Side-chain edits in a minibinder against a DUF3144 domain protein

The site on this DUF3144 domain-containing protein, from the Telluria group, posed a problem of mixed chemistry. Its helices displayed aromatic and aliphatic side chains among acidic and basic ones, so a binder had to cover greasy surface without stranding charged groups away from water or a partner.

Target sequence: MTDKPSAEQQTEDQQFWKFIDAHILLANEQLQNDPARANIAGAALLFAAARFNSYLLAAGSGTREVFASRKEEAAHYLREQFNKMLSDNLDDFDTNFEQHQKGQ

Starting minibinder, 73 residues: EKEMEETATERAGERFYSILNFFKILNMVVSLGRELGLDLSDPDFRELDRKALAEGDLEGARAAVRELARAKQ

Folding the sequences together gives this model.
């Protein structure tokens, strides 16, 4: 019986934050030199997230039949998770607006 | 401040861990089901898959896949 997070769980958590930071860094690099690119970078991130997670679902389903049977619930789950993450981030920018404005 | 940062980190980690667990369950059910010879088109397998998705319990889902495979032998 284990009473502590495994080394695997700690590694996965560190990878999450590293991957998040890498994605945001790339998006910021894309917009730093051209404000007109800001909307493109944001839209590209949304499309990339939808496409890659769709790929993960398809790759993990094995057959079209399993994929089709999962699609509605998986889409609902992923949309709900995104909604929560979006709300949390919008609240953060609302609360800390001036701080974020300086750090663009 | 540290309290605000730690709370936001905990919420973000929980949400990301939930998504990771979601994919782990989905991938495991298909992979283990195939390994154990289950027919992925079997209504019993599809119901197990649906239940696994809804419940979010990786080890419970793993045990259910093994039990279904044994029952189908």
């Amino acid at each position: 019986m284990t009473d502590k997070p495994s080394a695997e769980q700690q590694t996965e958590d560190q990878q999450f934050w590293k991957f998040i930071d890498a994605h945001i860094l790339l998006a910021n690099e894309q917009l730093q030199n051209d404000p007109a690119r800001a909307n493109i970078a944001g839209a590209a991130l949304l499309f990339a997230a939808a496409r890659f997670n769709s790929y993960l679902l398809a790759a993990g389903s094995g057959t079209r039949e399993v994929f089709a049977s999962r699609k509605e619930e998986a889409a609902h789950y992923l949309r709900e998770q995104f909604n929560k993450m979006l709300s949390d981030n919008l609240d953060d920018f609302d609360t800390n607006f001036e701080q974020h404005q300086k750090g663009q | 401040e540290k309290e605000m940062e730690e709370t936001a980190t905990e919420r973000a980690g929980e949400r990301f861990y939930s998504i990771l667990n979601f994919f782990k369950i989905l991938n495991m059910v298909v992979s283990l089901g195939r390994e154990l010879g289950l027919d992925l088109s079997d209504p019993d397998f599809r119901e197990l898959d649906r239940k696994a998705l809804a419940e979010g319990d990786l080890e419970g889902a793993r045990a259910a896949v093994r039990e279904l495979a044994r029952a189908k032998q």

Both the structures and the judgments of binding drawn from them were computed, not measured. Each step edited the incumbent, the best binder so far, and was compared with it. Edits were carried forward only when they produced a new incumbent.

Step 1 was R50->E, in the binder's second helix, where the arginine only grazed target E73. Computed binding stayed about level, and the starting design remained the incumbent. The glutamate sat near the like charge of target E73, while binder R11 gained a salt bridge to target D88. The two effects may have offset each other.

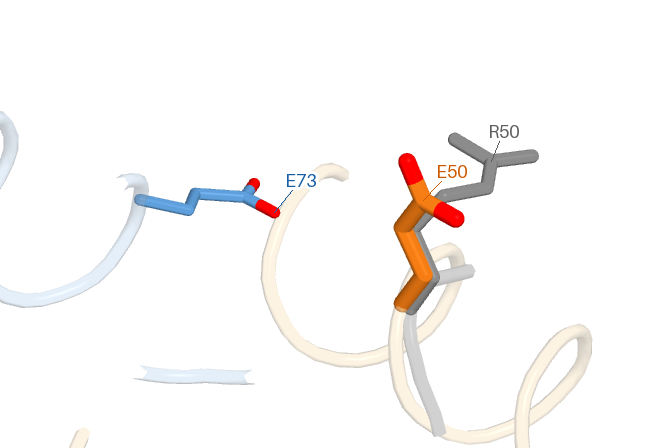
R50->E beside target E73, with the old side chain in gray, the new one in orange and target residues in blue. Here and below, any dashes link polar atoms that lie close in one sampled model; the description keeps to bonds found in a majority of the models.

Step 2 combined I19->K/R50->K. In the first helix, I19 lay against target Q81 and M85 and hydrogen-bonded through its backbone to target Y77; R50 was at the fringe of target E73. The modelled interaction got weaker. The binder could not be placed reliably, so there were no new contacts to read. Putting a charge into the isoleucine's packed position seemed a likelier cause than exchanging one base for another, though the edits were not separated.

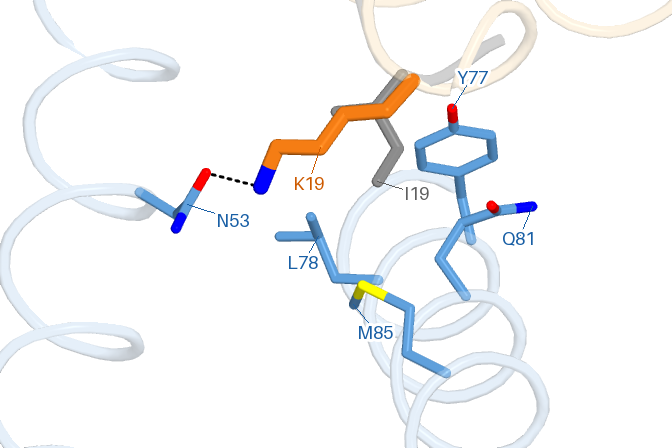
I19->K among target N53, Y77, L78, Q81 and M85.

Step 3 made the single edit L26->V. The leucine rested on target R70 and formed a backbone hydrogen bond with it. Computed binding went up, and this variant became the incumbent. Valine kept both contacts and added packing against target L57 and G60. Its shorter side chain probably let the helix sit more snugly on this patch.

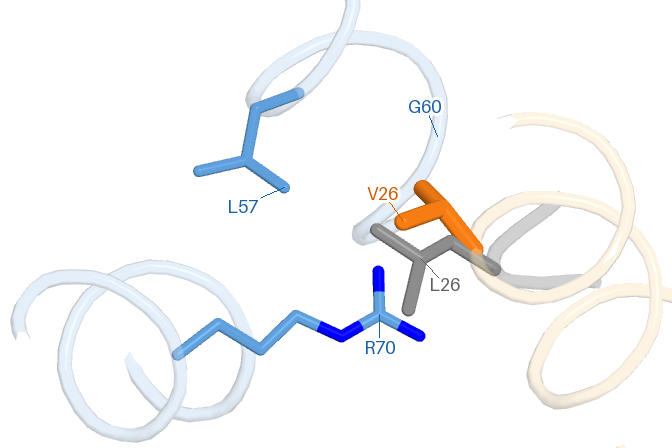
L26->V with target L57, G60 and R70.

In step 4, R15->Y/D49->Y, both old residues formed salt bridges: R15 with target D88, and D49 with target R70. R15 also lay along target K84 and M85. Computed binding went down sharply, and the edits were dropped. No dependable arrangement of the complex emerged. Neutral tyrosines cannot replace either charge pair, which plausibly explained the loss without showing which mattered more.

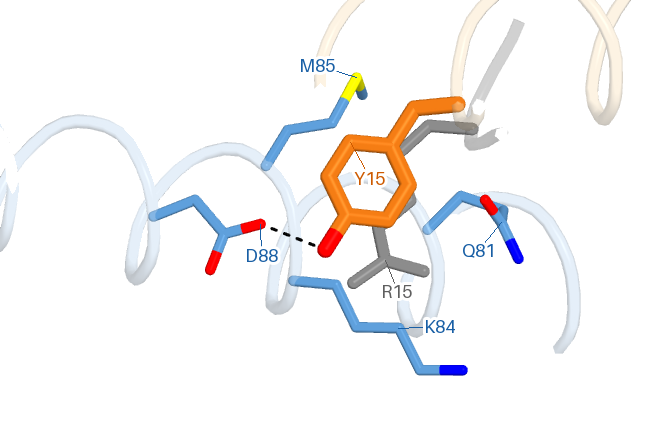
R15->Y near target Q81, K84, M85 and D88.

Step 5 was S41->H/R46->L. In the incumbent, loop residue S41 had no consistent partner, and R46 in the second helix just brushed target E65. The modelled interaction got stronger, and both edits were kept. H41 leaned on target E65, L46 covered target E65, V66 and S69, and binder R50 gained a hydrogen bond to target S69. Leucine may have suited the surface around the target's valine better than a mobile, charged arginine, but this step alone could not divide the credit.

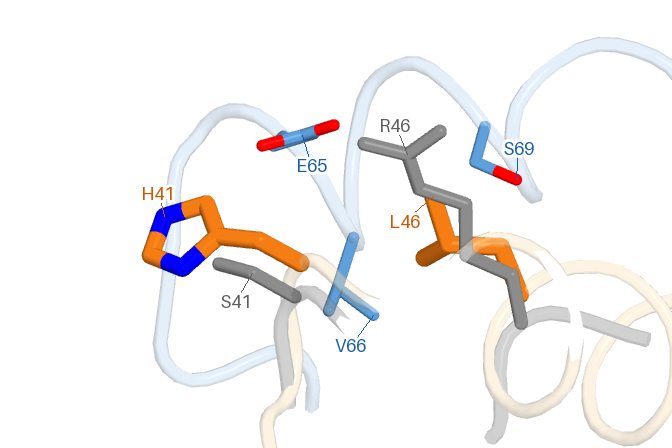
S41->H/R46->L facing target E65, V66 and S69.

Step 6, F16->Q/F23->R, replaced two rings on the first helix. Binder F16 touched target E12 and the target's own F16, while binder F23 touched target N53, L56 and L78. Computed binding went down, so the incumbent stood. The binder shifted, Q16 found no steady partner, and R23 hydrogen-bonded to target N53 but lost target L78. Binder R15 also came away from target K84 and M85. The new polar contacts apparently did not repay the lost nonpolar packing.

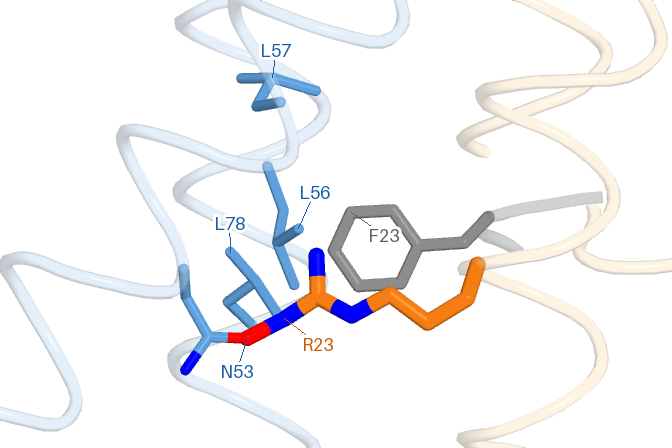
F23->R among target N53, L56, L57 and L78.

Step 7 paired N27->K/D49->F. N27 made only glancing contact with target G60, and D49 held its salt bridge to target R70. The modelled interaction became much weaker, with no trustworthy placement of the binder. This was the second large loss involving D49, which suggested that its charge mattered, although the added lysine could also have contributed.

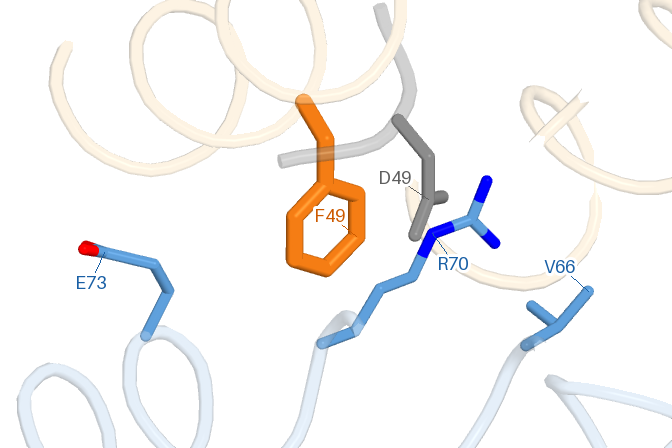
D49->F near target V66, R70 and E73.

Step 8 tried S18->N/V26->E. S18 hydrogen-bonded to target Y77 through both side chain and backbone, and V26 sat against target L57, G60 and R70. Computed binding fell a long way. E26 formed a salt bridge with target R70, but N18 kept only the backbone bond to target Y77. Binder I19 lost its own bond to that tyrosine, and binder F22 and F23 both left target L78. The cost of partly burying a carboxylate, the disturbed bonding around the tyrosine, or both probably outweighed the new charge pair.

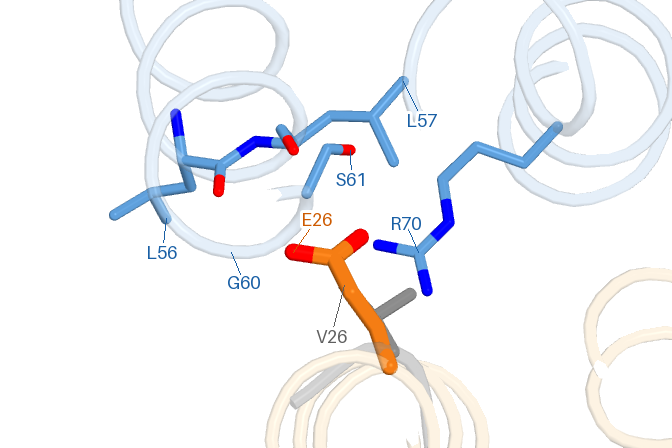
V26->E with target L56, L57, G60, S61 and R70.

Step 9 was F16->L/V30->T, at binder residues that touched target E12 and F16, and target S61, respectively. The result was a far weaker modelled interaction. L16 still met target F16, and T30 added hydrogen bonds to target R70 and the backbone of target G60. However, binder F22 and F23 again lost target L78. A hydroxyl must give up water to bond inside an interface, so the extra bonds may have brought little in return for the altered packing.

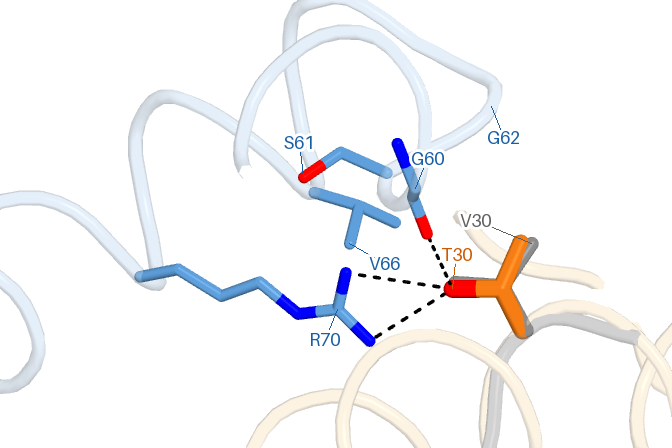
V30->T near target G60, S61, G62, V66 and R70.

Step 10 introduced I19->F/L46->M. I19 was packed against target Q81 and M85, and L46 against target E65, V66 and S69. Computed binding went down steeply, leaving the step 5 design as incumbent. F19 reached target L78, while binder F22 and F23 lost it. M46 no longer touched target S69, and binder L40 left target V66. Both edits kept nonpolar character, so a poorer fit of shape at one or both sites was the likely cause.

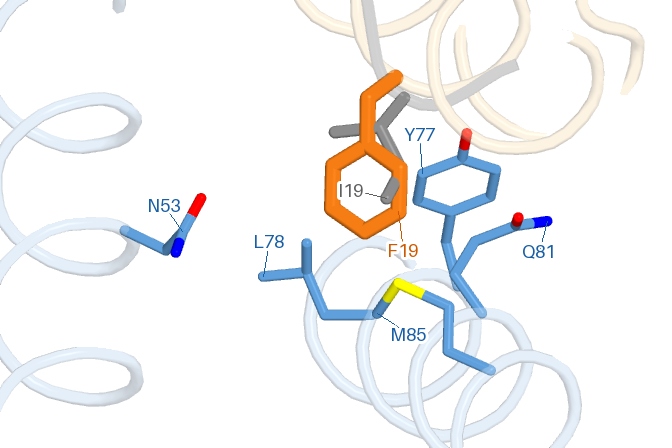
I19->F among target N53, Y77, L78, Q81 and M85.

Step 11, E5->G/G13->R, changed a residue in the N-terminal loop and another in the first helix, neither in regular contact with the target. The modelled interaction strengthened, giving a new incumbent. R13 formed a salt bridge with target D13, the backbone of G5 hydrogen-bonded to target D92, and binder A8 settled against that same aspartate. Removing an acid and adding a base plausibly suited these acidic surroundings, and glycine may have helped the loop bend toward them.

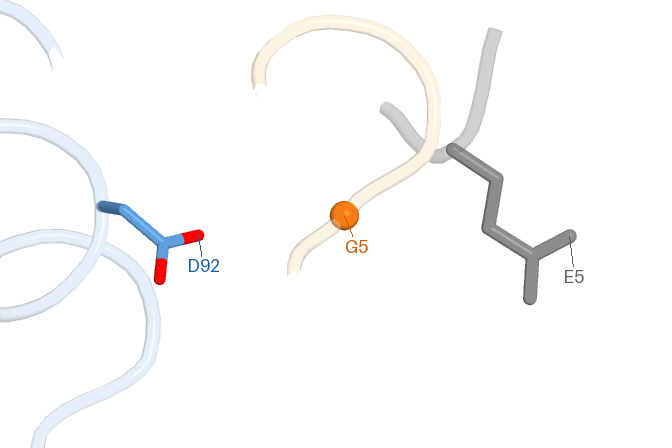
E5->G beside target D92.

Step 12 was I19->F/A54->R. I19 still touched target Q81 and M85, and A54 in the second helix touched target E73. Computed binding was essentially unchanged, and neither edit was kept. R54 made a salt bridge to target E73. F19 turned to target N53 and L78, and binder F22 and F23 lost their contacts there. The bridge may have compensated for crowding among the rings; alternatively, F19 was tolerable and L46->M had done much of the damage in step 10.

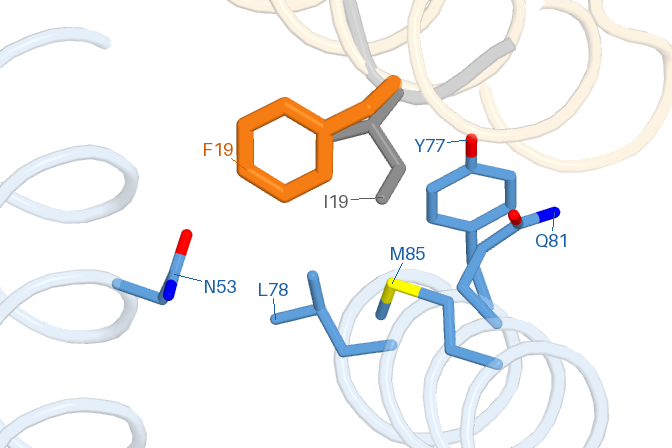
I19->F with target N53, Y77, L78, Q81 and M85 around it.

Step 13 made the edits D49->E/A54->I. D49 was packed and charge-paired with target R70, and A54 lay against target E73. The modelled interaction weakened greatly. E49 kept the salt bridge and touched target V66, while I54 stayed on target E73. Elsewhere, binder G5 lost its bond to target D92, and binder L40 and R50 lost packing on target V66 and S69, respectively. Preserving the charge was not enough, perhaps because the longer acid or the branched isoleucine changed how the second helix sat.

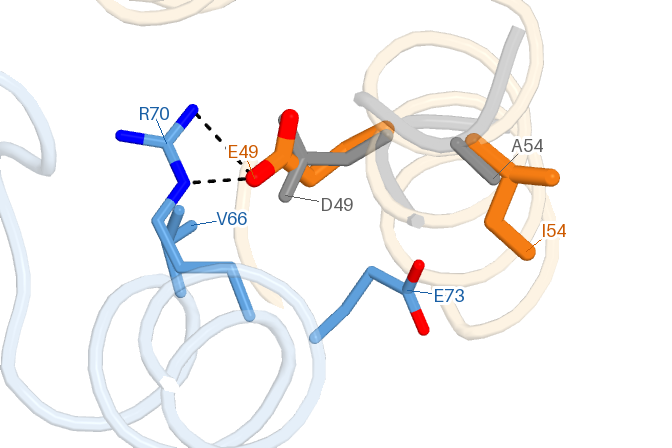
D49->E/A54->I facing target V66, R70 and E73.

Step 14 tested F16->L alone, where the binder's ring rested on target F16. Computed binding held about steady, and the incumbent kept its phenylalanine. Leucine made the same contact, so a nonpolar side chain seemed sufficient without aromaticity. This pointed to V30->T as the likelier source of the loss in step 9, although the incumbent had changed in between.

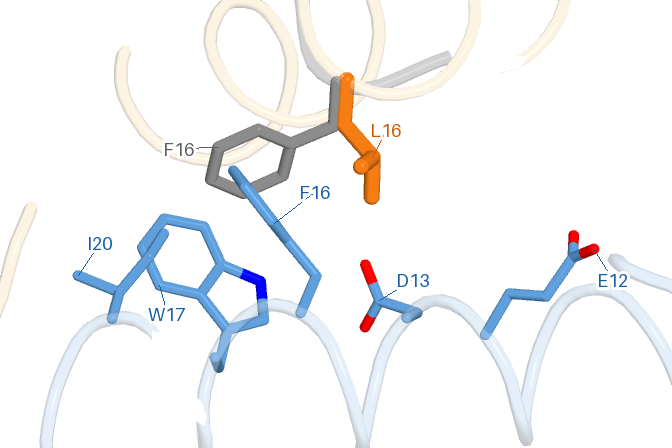
Binder F16->L near target E12, D13, F16, W17 and I20.

Step 15, E1->H/E3->G, replaced two N-terminal glutamates that had no lasting target contacts. Computed binding rose, and the pair entered the incumbent. H1 lay against target W17 and D21 and hydrogen-bonded to the aspartate, while G3 lightly touched target D92 and H100. The gain could have come from the histidine's contacts, from less repulsion near the target's acids, or from both.

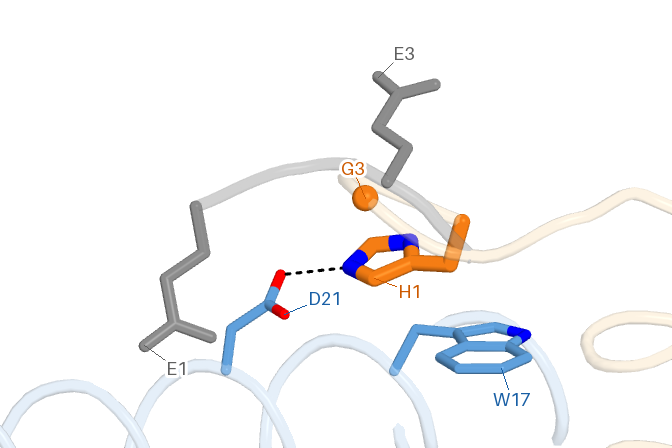
E1->H/E3->G near target W17 and D21, with the old binder laid onto the new pose.

Step 16 was the reversal H41->S. The histidine both touched and hydrogen-bonded to target E65. The modelled interaction was about as strong as before, so H41 stayed. Serine preserved the hydrogen bond, implying that the ring was dispensable and that R46->L had probably supplied most of the gain in step 5.

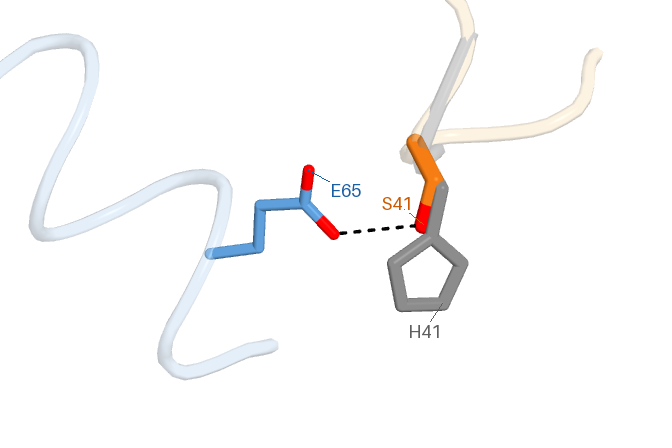
H41->S beside target E65.

Step 17 combined R15->K/L40->P. R15 ran along target K84 and M85 to its salt bridge with target D88, and loop residue L40 skimmed target T63 and V66. Computed binding went down, and the edits were discarded. K15 kept the packing but lost the bridge, and P40 touched target T63. Binder R34 lost its hydrogen bond to the backbone of target G62, and binder H1 left target D21. Lysine's shorter reach or proline's constraint on the loop could each have contributed.

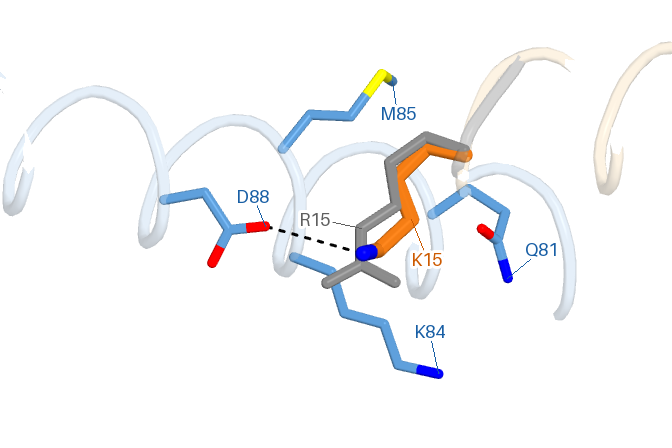
R15->K with target Q81, K84, M85 and D88.

Step 18 was T9->Y, early in the first helix, where threonine touched target W17. There was no appreciable change in computed binding, and T9 was retained. Tyrosine met the same tryptophan and found no other partner, so its extra bulk apparently added little.

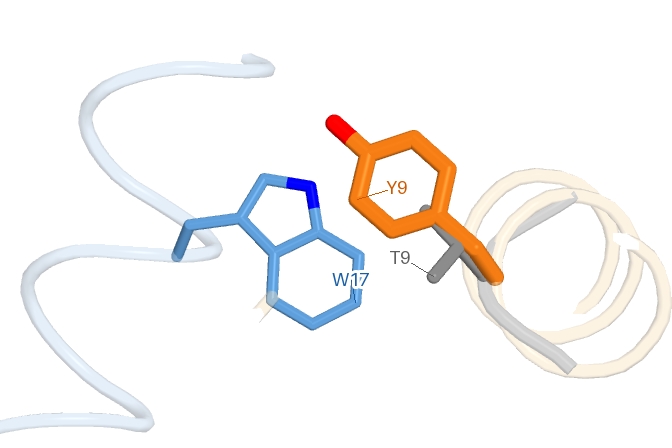
T9->Y beside target W17.

The best design overall was the incumbent from step 15, carrying E1->H/E3->G/E5->G/G13->R/L26->V/S41->H/R46->L. Its modelled interaction was far stronger than that of the start, and its interface was predicted with confidence.

Final sequence: HKGMGETATERARERFYSILNFFKIVNMVVSLGRELGLDLHDPDFLELDRKALAEGDLEGARAAVRELARAKQ

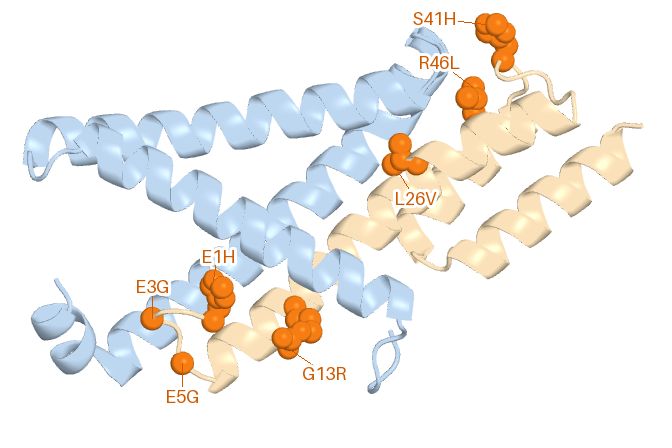
The whole final complex, with the target in pale blue, the binder in pale orange and side chains that differ from the start as orange spheres.

Taken together, the predictions favored a closely fitted nonpolar face on the binder's first helix. I19, F22 and F23 covered the region of target L56, Y77, L78 and M85, with binder S18 hydrogen-bonding to the tyrosine. Binder position 16 accepted phenylalanine or leucine, and valine did best of the residues tried at 26 and probably at 30. On the second helix, leucine appeared to suit position 46, over target V66. Binder positions 9, 41 and 50 tolerated the single edits tried.

Around that face, the predictions favored binder R13 opposite target D13, binder R15 opposite target D88 and binder D49 opposite target R70, together with a less acidic N-terminus reaching target W17, D21 and D92. Every variant that replaced D49 fared far worse, though each also carried a second edit. The changes to avoid, also inferred from paired edits, were polar or charged side chains in the nonpolar face, disruption of the salt bridges at binder positions 15 and 49, and swaps that kept a side chain's chemistry but unsettled the nearby packing. An added hydrogen bond or salt bridge did not raise computed binding in any variant where binder F23 lost its contact with target L78.